# Designing a nanobody against retinol dehydrogenase 16

The target is retinol dehydrogenase 16: MWLPLLVVLGLIFLYRWHRQSQILEDLSDKYVFITGCDTGFGNLLAKQLDSQGINVLAACLTEKGAQNLEKEASSRLQTVILDVTDSQSVNSAAKWASTIIKEKGLWGLVNNAGIGIPGGPNEWLSKDDFLKVINVNLLGAVDVTLHFLPLIRKARGRIVNVSSVAGRISICGGGYCISKYGIECFSDSLRRTSAESLRSSRPAIL

The starting nanobody, numbered sequentially along its chain: DVQLQESGGGLVQAGGSLRLSCAASGSIDSFKRLGWWRQAPGKEREFVARIDSYDFPQLADSVKGRFTISIDSAENTLALQMNRLKPEDTAVYYCFARNRDEYWGQGTQVTVSS

The predicted pose of the binder on its target:
Amino acid sequence: MWLPLLVVLGLIFLYRWHRQSQILEDLSDKYVFITGCDTGFGNLLAKQLDSQGINVLAACLTEKGAQNLEKEASSRLQTVILDVTDSQSVNSAAKWASTIIKEKGLWGLVNNAGIGIPGGPNEWLSKDDFLKVINVNLLGAVDVTLHFLPLIRKARGRIVNVSSVAGRISICGGGYCISKYGIECFSDSLRRTSAESLRSSRPAIL
Amino acid sequence: DVQLQESGGGLVQAGGSLRLSCAASGSIDSFKRLGWWRQAPGKEREFVARIDSYDFPQLADSVKGRFTISIDSAENTLALQMNRLKPEDTAVYYCFARNRDEYWGQGTQVTVSS
């Protein structure tokens, strides 16, 4: 009896096709903000998420970096110029993102912007050498996270802090290792505060 | 295809103002990004200002507070208001538009004398 088999196969095909359409529509409502998209991992991640149908909001330090990324991405991917060490630049990018995302909220924040230099043995570095790395890798990520937190909460989204393998940079002292431990501490504190706010009758207002 | 034509360039004394305009052959609201770049003699083309389809302007640090970028949908033009001009602002100014493809104008000369 070939006809019942063909009907069952047709129903399975239609169900799988419908599920794939559902998945694509679900991703098309998701927004992810990524810092440091000019080059490297942030650039590759932005393009990969865009190819999956996610609305990527890619922050680049330079307009040249933004244009280069846009050439290799779909029309869904949008760029903003952002210096994570400049709080007004961070505030401006958060307002831009809010205008685009509106009530859907931010599904993911990826703190990827970072520098590995100046680096070297600690006794070779000045206070300013430490500050250069800390301002980008720690305080930049903190400032971005705090400005985007209202958008993240709307979508019950996630925060991802990108770091290199710190063990392979033991000769690269300075602000990098400090920043790694600092961002983990900040993230832990933020999670505890969020859980405490959820236990109250009124969540913390930002 | 889409054509961009700049106007409003010229000679101005330091401290003066100019308004550049860029007319598009298609609807200017159809672009995801519009902007201005400039090129001084012997230098690489550099970013000046951008504005996206959400009407969100961003400017280079060297021109912040002096230049303003805007879209006039009724006139179908992109504008760059340049105030408190300096000799360093002397360059050919290019209109830029992007959707899937990139489009560039021919450029308009801006010369700022001391």

Every structure and binding outcome here comes from computation, not from experiment.

## F56N

The nanobody's Phe56, in CDR2, rests against Ser92 and Trp96 on a target helix. With asparagine there, the mutant is expected to be a much weaker binder, and it has no reliable placement on the target. A small polar amide is probably a poor substitute for a broad, nonpolar ring beside a tryptophan.

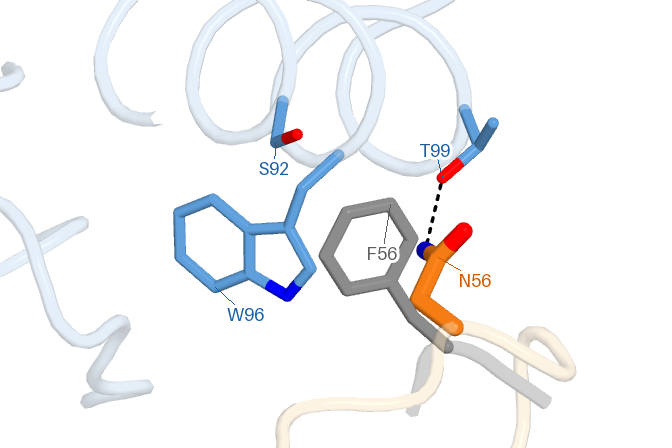
F56N near the target's Ser92, Trp96 and Thr99, with the old side chain gray, the new one orange and target residues blue. The close-ups each come from a single predicted structure, whose polar contacts are dashed; a bond that most other predictions lack is treated as absent in the text.

## F56L + Q58R

Here Phe56 becomes leucine, and a second CDR2 residue changes with it: Gln58, which lies against the target's Ile81 and hydrogen-bonds to its backbone. The modelled interaction gets far weaker, leaving no dependable binding geometry. Leucine keeps the nonpolar character but loses the ring, while arginine adds length and charge. Either could be responsible.

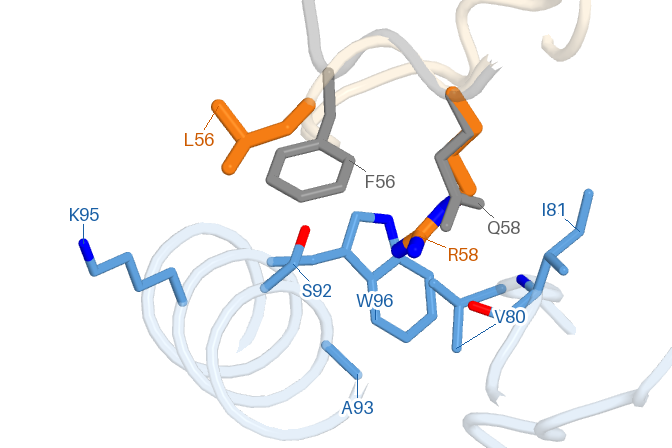
F56L + Q58R overlaid on the starting pose, near the target's Ile81, Ser92 and Trp96.

## R50Q

Arg50 in CDR2 forms a salt bridge with the target's Glu63, hydrogen-bonds to both the side chain and backbone of Thr79, and leans on Ile81. Glutamine makes for a much weaker predicted binder, with an uncertain pose. Shorter and neutral, it cannot form the salt bridge and probably cannot link the target's helix and strand as arginine does.

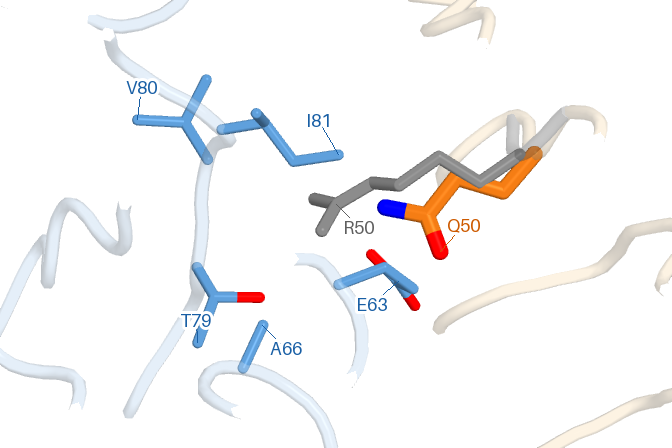
R50Q overlaid on the starting pose, near the target's Glu63, Thr79 and Ile81.

## Q58R

Now Gln58, the partner of the target's Ile81, changes alone. Again the modelled interaction gets far weaker and no convincing complex emerges, so this mutation is damaging even with Phe56 intact. Arginine can donate hydrogen bonds, but its long, charged side chain may not fit where a neutral amide meets the strand.

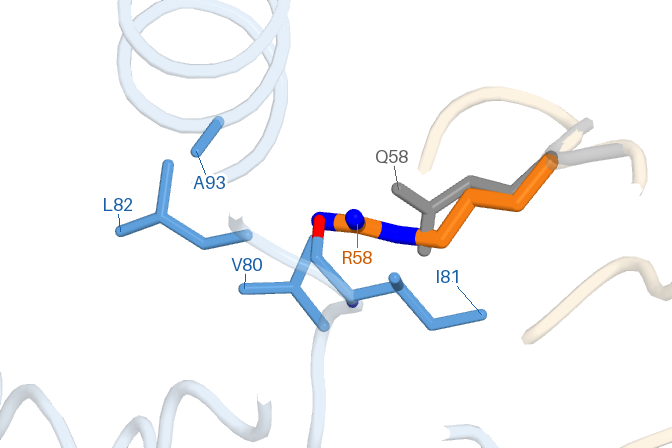
Q58R overlaid on the starting pose, beside the target's Val80, Ile81 and Leu82.

## R98D + E102Q

In CDR3, Arg98 lies along the target's Glu70, making a salt bridge and a hydrogen bond to its backbone, while Glu102 pairs with the target's Lys71. This mutant is expected to be a much weaker binder, and its position is unresolved. Both ion pairs become impossible, and Asp98 would put a negative charge near Glu70. Repulsion is plausible, though the two mutations cannot be judged separately.

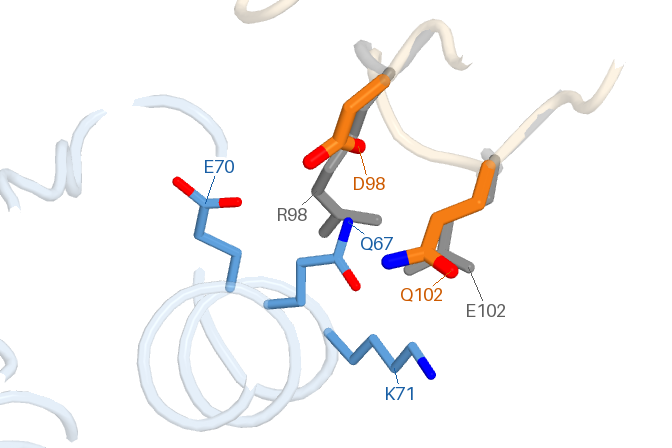
R98D + E102Q overlaid on the starting pose, near the target's Gln67, Glu70 and Lys71.

## R33I

Arg33 in CDR1 forms salt bridges with the target's Glu63 and Glu70 and a hydrogen bond with Thr79. With isoleucine in its place, the modelled interaction gets stronger, and R33I becomes the working design.

Ile33 only grazes the two glutamates, but its neighbours rearrange. The nanobody's Arg98 gains a salt bridge to Glu63 and contact with Gln67, giving up its hydrogen bond to the Glu70 backbone. Glu102 now hydrogen-bonds to the target's Gln67, while Trp37 loses touch with that residue and Lys32 releases the backbone of the target's Ser75. Perhaps the acidic patch was crowded with arginines, and removing one lets Arg98 settle between the glutamates.

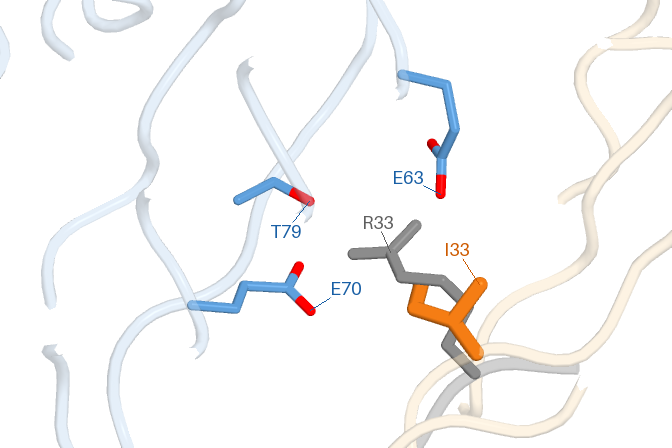
R33I beside the target's Glu63, Glu70 and Thr79.

## F56Y + R100W

Phe56 still sits against the target's Ser92 and Trp96, whereas Arg100 in CDR3 only brushes the target's Lys71. Changing them to tyrosine and tryptophan gives a much weaker expected binder with no trustworthy pose. Tyrosine's hydroxyl may be hard to accommodate, or tryptophan may be too bulky for the loop; this pair does not tell us which.

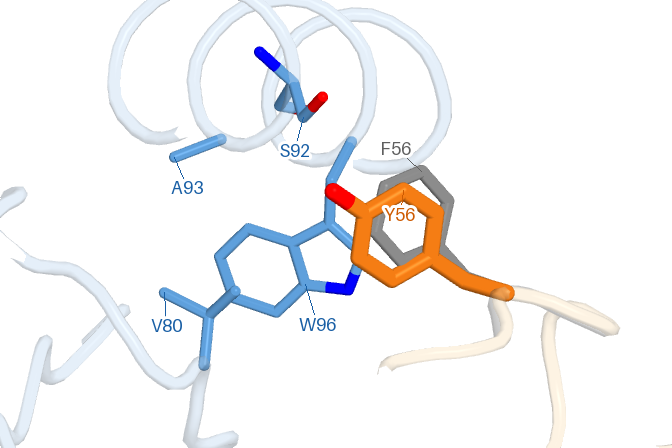
F56Y with the target's Val80, Ser92, Ala93 and Trp96.

## S53K + R100K

Ser53 in CDR2 has no lasting contact with the target, and Arg100 has just its glancing one with Lys71. With lysine at both positions, the nanobody is expected to be a stronger binder, and both mutations join the working design.

Lys100 hydrogen-bonds to the backbone of the target's Ala73, in the loop just past the helix, while Lys53 lightly touches the target's Gln78. The new hydrogen bond is an appealing explanation, but neither lysine is tested alone.

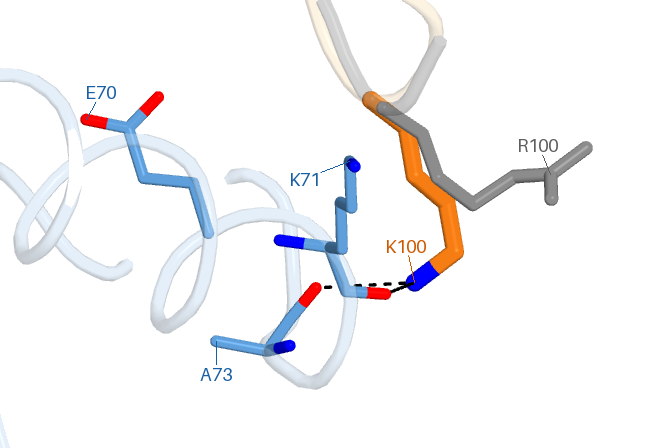
R100K near the target's Glu70, Lys71 and Ala73.

## E102T

In the working design, Glu102 lies against the target's Gln67 and hydrogen-bonds to it, but also sits close to the like-charged Glu63. On swapping it for threonine, the modelled interaction gets much weaker and the pose becomes unreliable. Removing a repulsive charge might have been expected to help, and the contacts do not explain so large a loss.

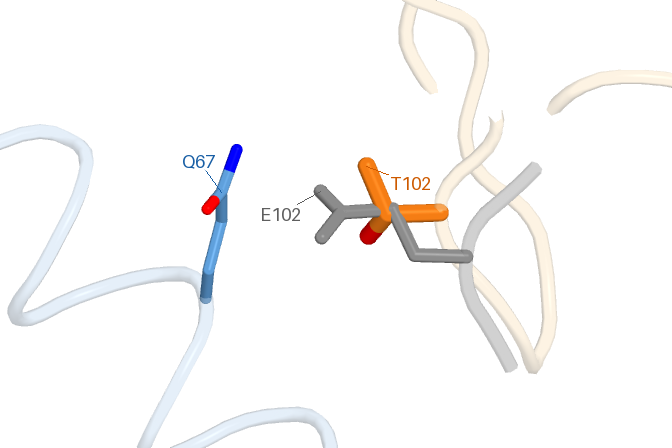
E102T beside the target's Gln67.

## K32T + Y54W

Lys32 in CDR1 now hydrogen-bonds to the backbone of the target's Leu77, and Tyr54 in CDR2 rests on the target's Ile100. The double mutant is expected to be a far weaker binder, without a well-defined complex. Threonine may be too short to reach the backbone, and tryptophan may overfill tyrosine's space, but their effects are not separated.

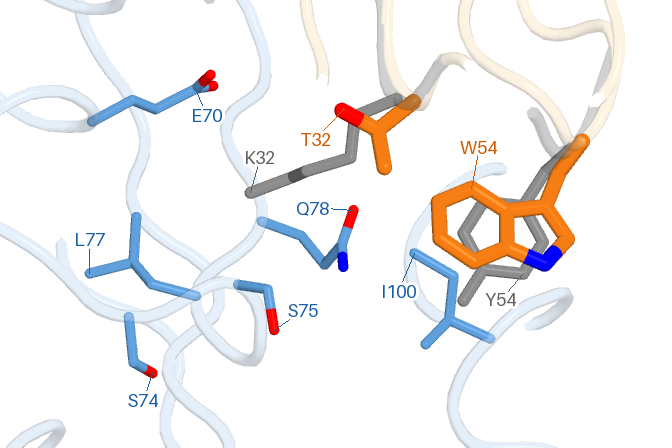
K32T + Y54W overlaid on the working design's pose, near the target's Ser75, Leu77, Gln78 and Ile100.

## N99H

Asn99 in CDR3 makes only marginal contact with the target's Glu70. Histidine leaves the modelled interaction about the same, so the working design keeps asparagine. His99 skims the target's Ser75; elsewhere, the nanobody's Lys32 gains a salt bridge to Glu70 and its Phe47 meets Ile81. These additions bring no clear benefit, and position 99 seems peripheral.

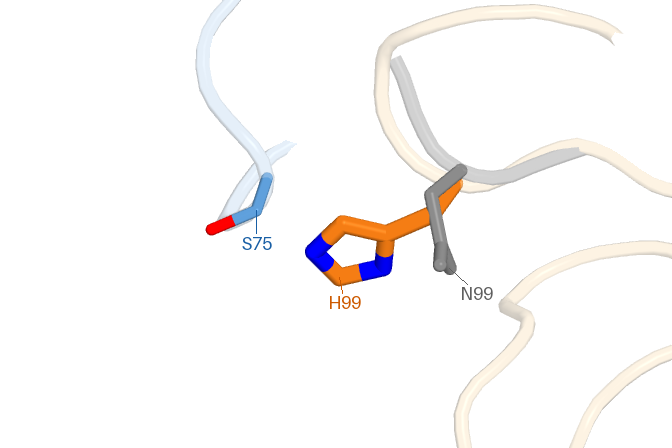
N99H beside the target's Ser75.

## D52Y + Y54G

Asp52 in CDR2 hydrogen-bonds to the target's Trp96, and nearby Tyr54 covers the target's Ile100. A much weaker binder is expected from this pair, which finds no convincing position on the target. Tyrosine puts a large ring in place of a compact hydrogen-bond acceptor, while glycine removes a ring and loosens the loop. Either change could disrupt the fit.

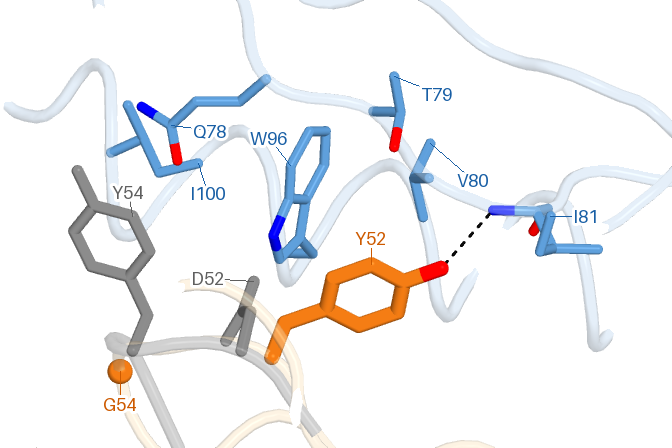
D52Y + Y54G near the target's Gln78, Val80, Trp96 and Ile100.

## Q58R + E102N

This mutant alters both Gln58, on the target's Ile81, and Glu102, on the target's Gln67. The modelled interaction gets far weaker, and the binding geometry is again uncertain. Since Q58R alone did similar harm in the starting design, little can be learned here about Asn102.

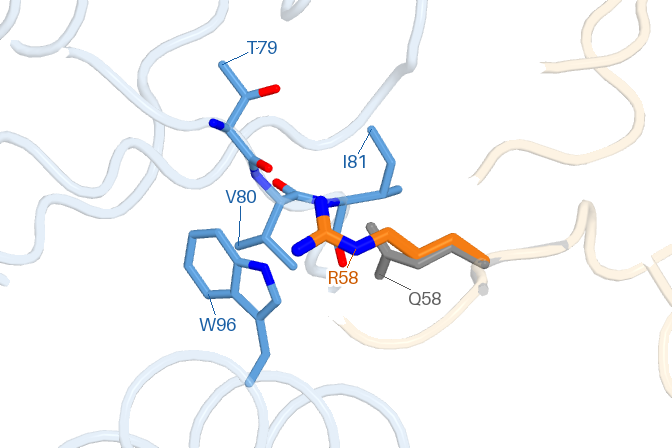
Q58R overlaid on the working design's pose, near the target's Thr79, Val80, Ile81 and Trp96.

## E102D

Aspartate keeps the charge of Glu102 while shortening the side chain that hydrogen-bonds to the target's Gln67. The mutant is expected to be a weaker binder and is not carried forward.

Asp102 forms a salt bridge with the target's Lys71 instead. The nanobody's Trp37 and Phe96 move against Gln67, and Arg98 hydrogen-bonds to that residue's backbone but loses its salt bridge to Glu63. That loss may outweigh the gains, reversing part of the rearrangement seen with R33I.

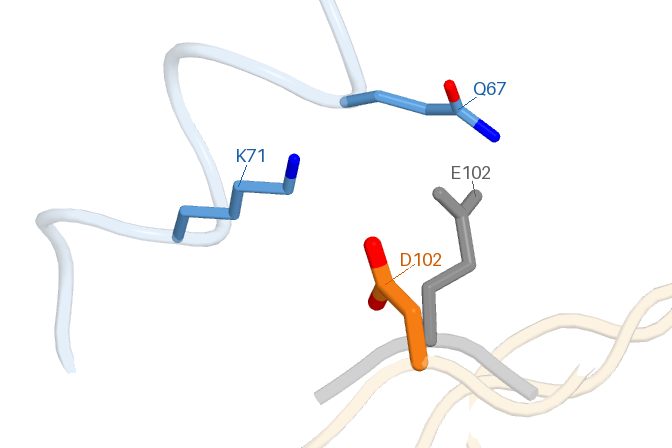
E102D with the target's Gln67 and Lys71.

## D55N + E102T

Asp55 in CDR2 makes no steady contact with the target, while Glu102 still touches Gln67 and sits near Glu63. With both acids replaced, the modelled interaction gets stronger, and this mutant becomes the working design.

Thr102 keeps a hydrogen bond to Gln67 without bringing negative charge near Glu63. Asn55 stays clear of the target. Yet E102T alone was strongly unfavorable in the same background, so threonine's benefit, if any, depends on D55N. An effect on loop shape or overall charge is possible, but the contacts do not account for the reversal.

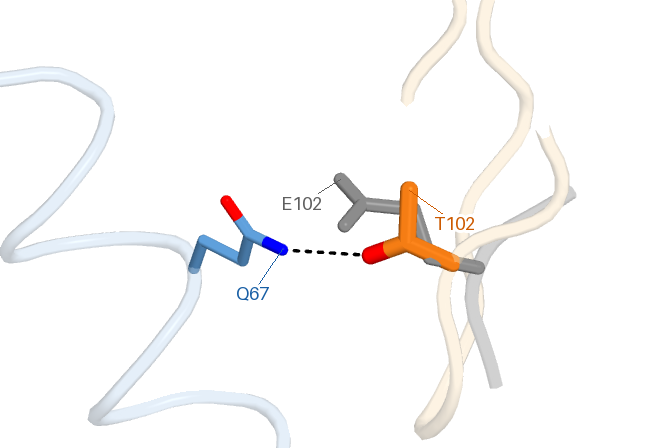
E102T next to the target's Gln67.

## I33P + F56L

Ile33 lightly touches the target's Glu63 and Glu70, and Phe56 lies against Ser92 and Trp96. With proline and leucine, the nanobody is expected to be a much weaker binder, and no dependable pose remains. Proline may distort the backbone, and leucine lacks phenylalanine's flat face. Neither is isolated, although every mutant that replaces Phe56 has fared badly.

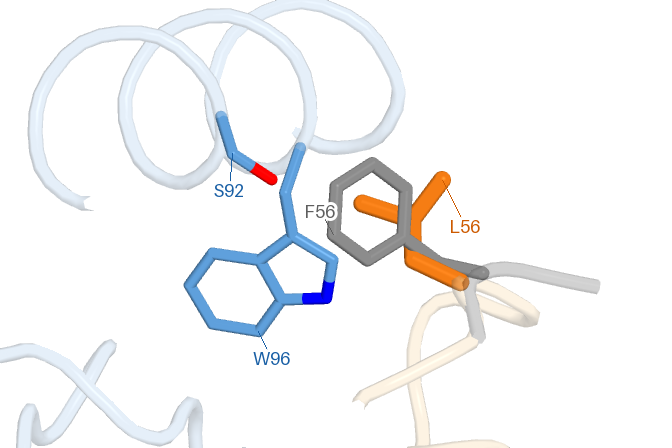
F56L overlaid on the working design's pose, beside the target's Ser92 and Trp96.

## The final design

The best design carries R33I + S53K + D55N + R100K + E102T. It is expected to be a far stronger binder than the starting nanobody, and its interface is predicted with confidence.

Its sequence is: DVQLQESGGGLVQAGGSLRLSCAASGSIDSFKILGWWRQAPGKEREFVARIDKYNFPQLADSVKGRFTISIDSAENTLALQMNRLKPEDTAVYYCFARNKDTYWGQGTQVTVSS

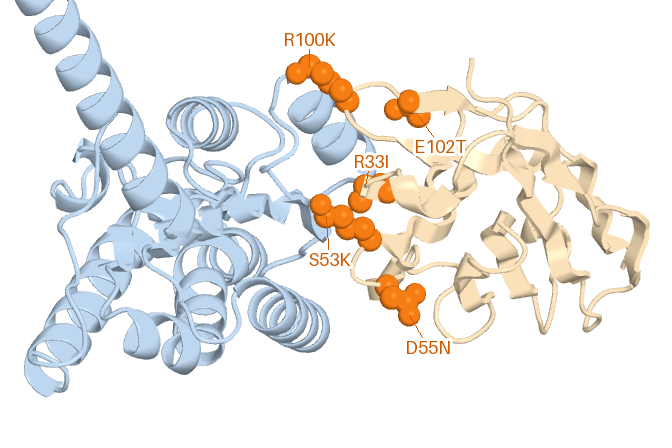
The final complex, with the target pale blue, the nanobody pale orange and the side chains that differ from the start as orange spheres.

## What this target wants from a binder

The predictions favor keeping the CDR2 core. Position 50 wants arginine to link the target's Glu63, Thr79 and Ile81; position 56, phenylalanine against Ser92 and Trp96; and position 58, a neutral glutamine at the Ile81 backbone. Asp52 at the target's Trp96, Tyr54 on its Gln78 and Ile100, and Lys32 at its Leu77 backbone also look worth keeping, though they were changed only in pairs.

At the target's acidic helix, well-placed positive charge appears to matter more than the amount. The favored arrangement has Arg98 bridging Glu63 and Glu70, an uncharged isoleucine at 33, and the framework's Trp37 and Phe47 against Glu63. Lys100, introduced together with Lys53, reaches the target's Ala73 backbone. Position 102 hydrogen-bonds to the target's Gln67, with threonine favored only alongside Asn55.

The predictions argue against glutamine at 50, asparagine at 56, arginine at 58 and aspartate at 102, and they caution against any replacement for Phe56 or an acid at 98. An added salt bridge is no guarantee of stronger predicted binding, so each mutation is best judged by what happens across the whole interface.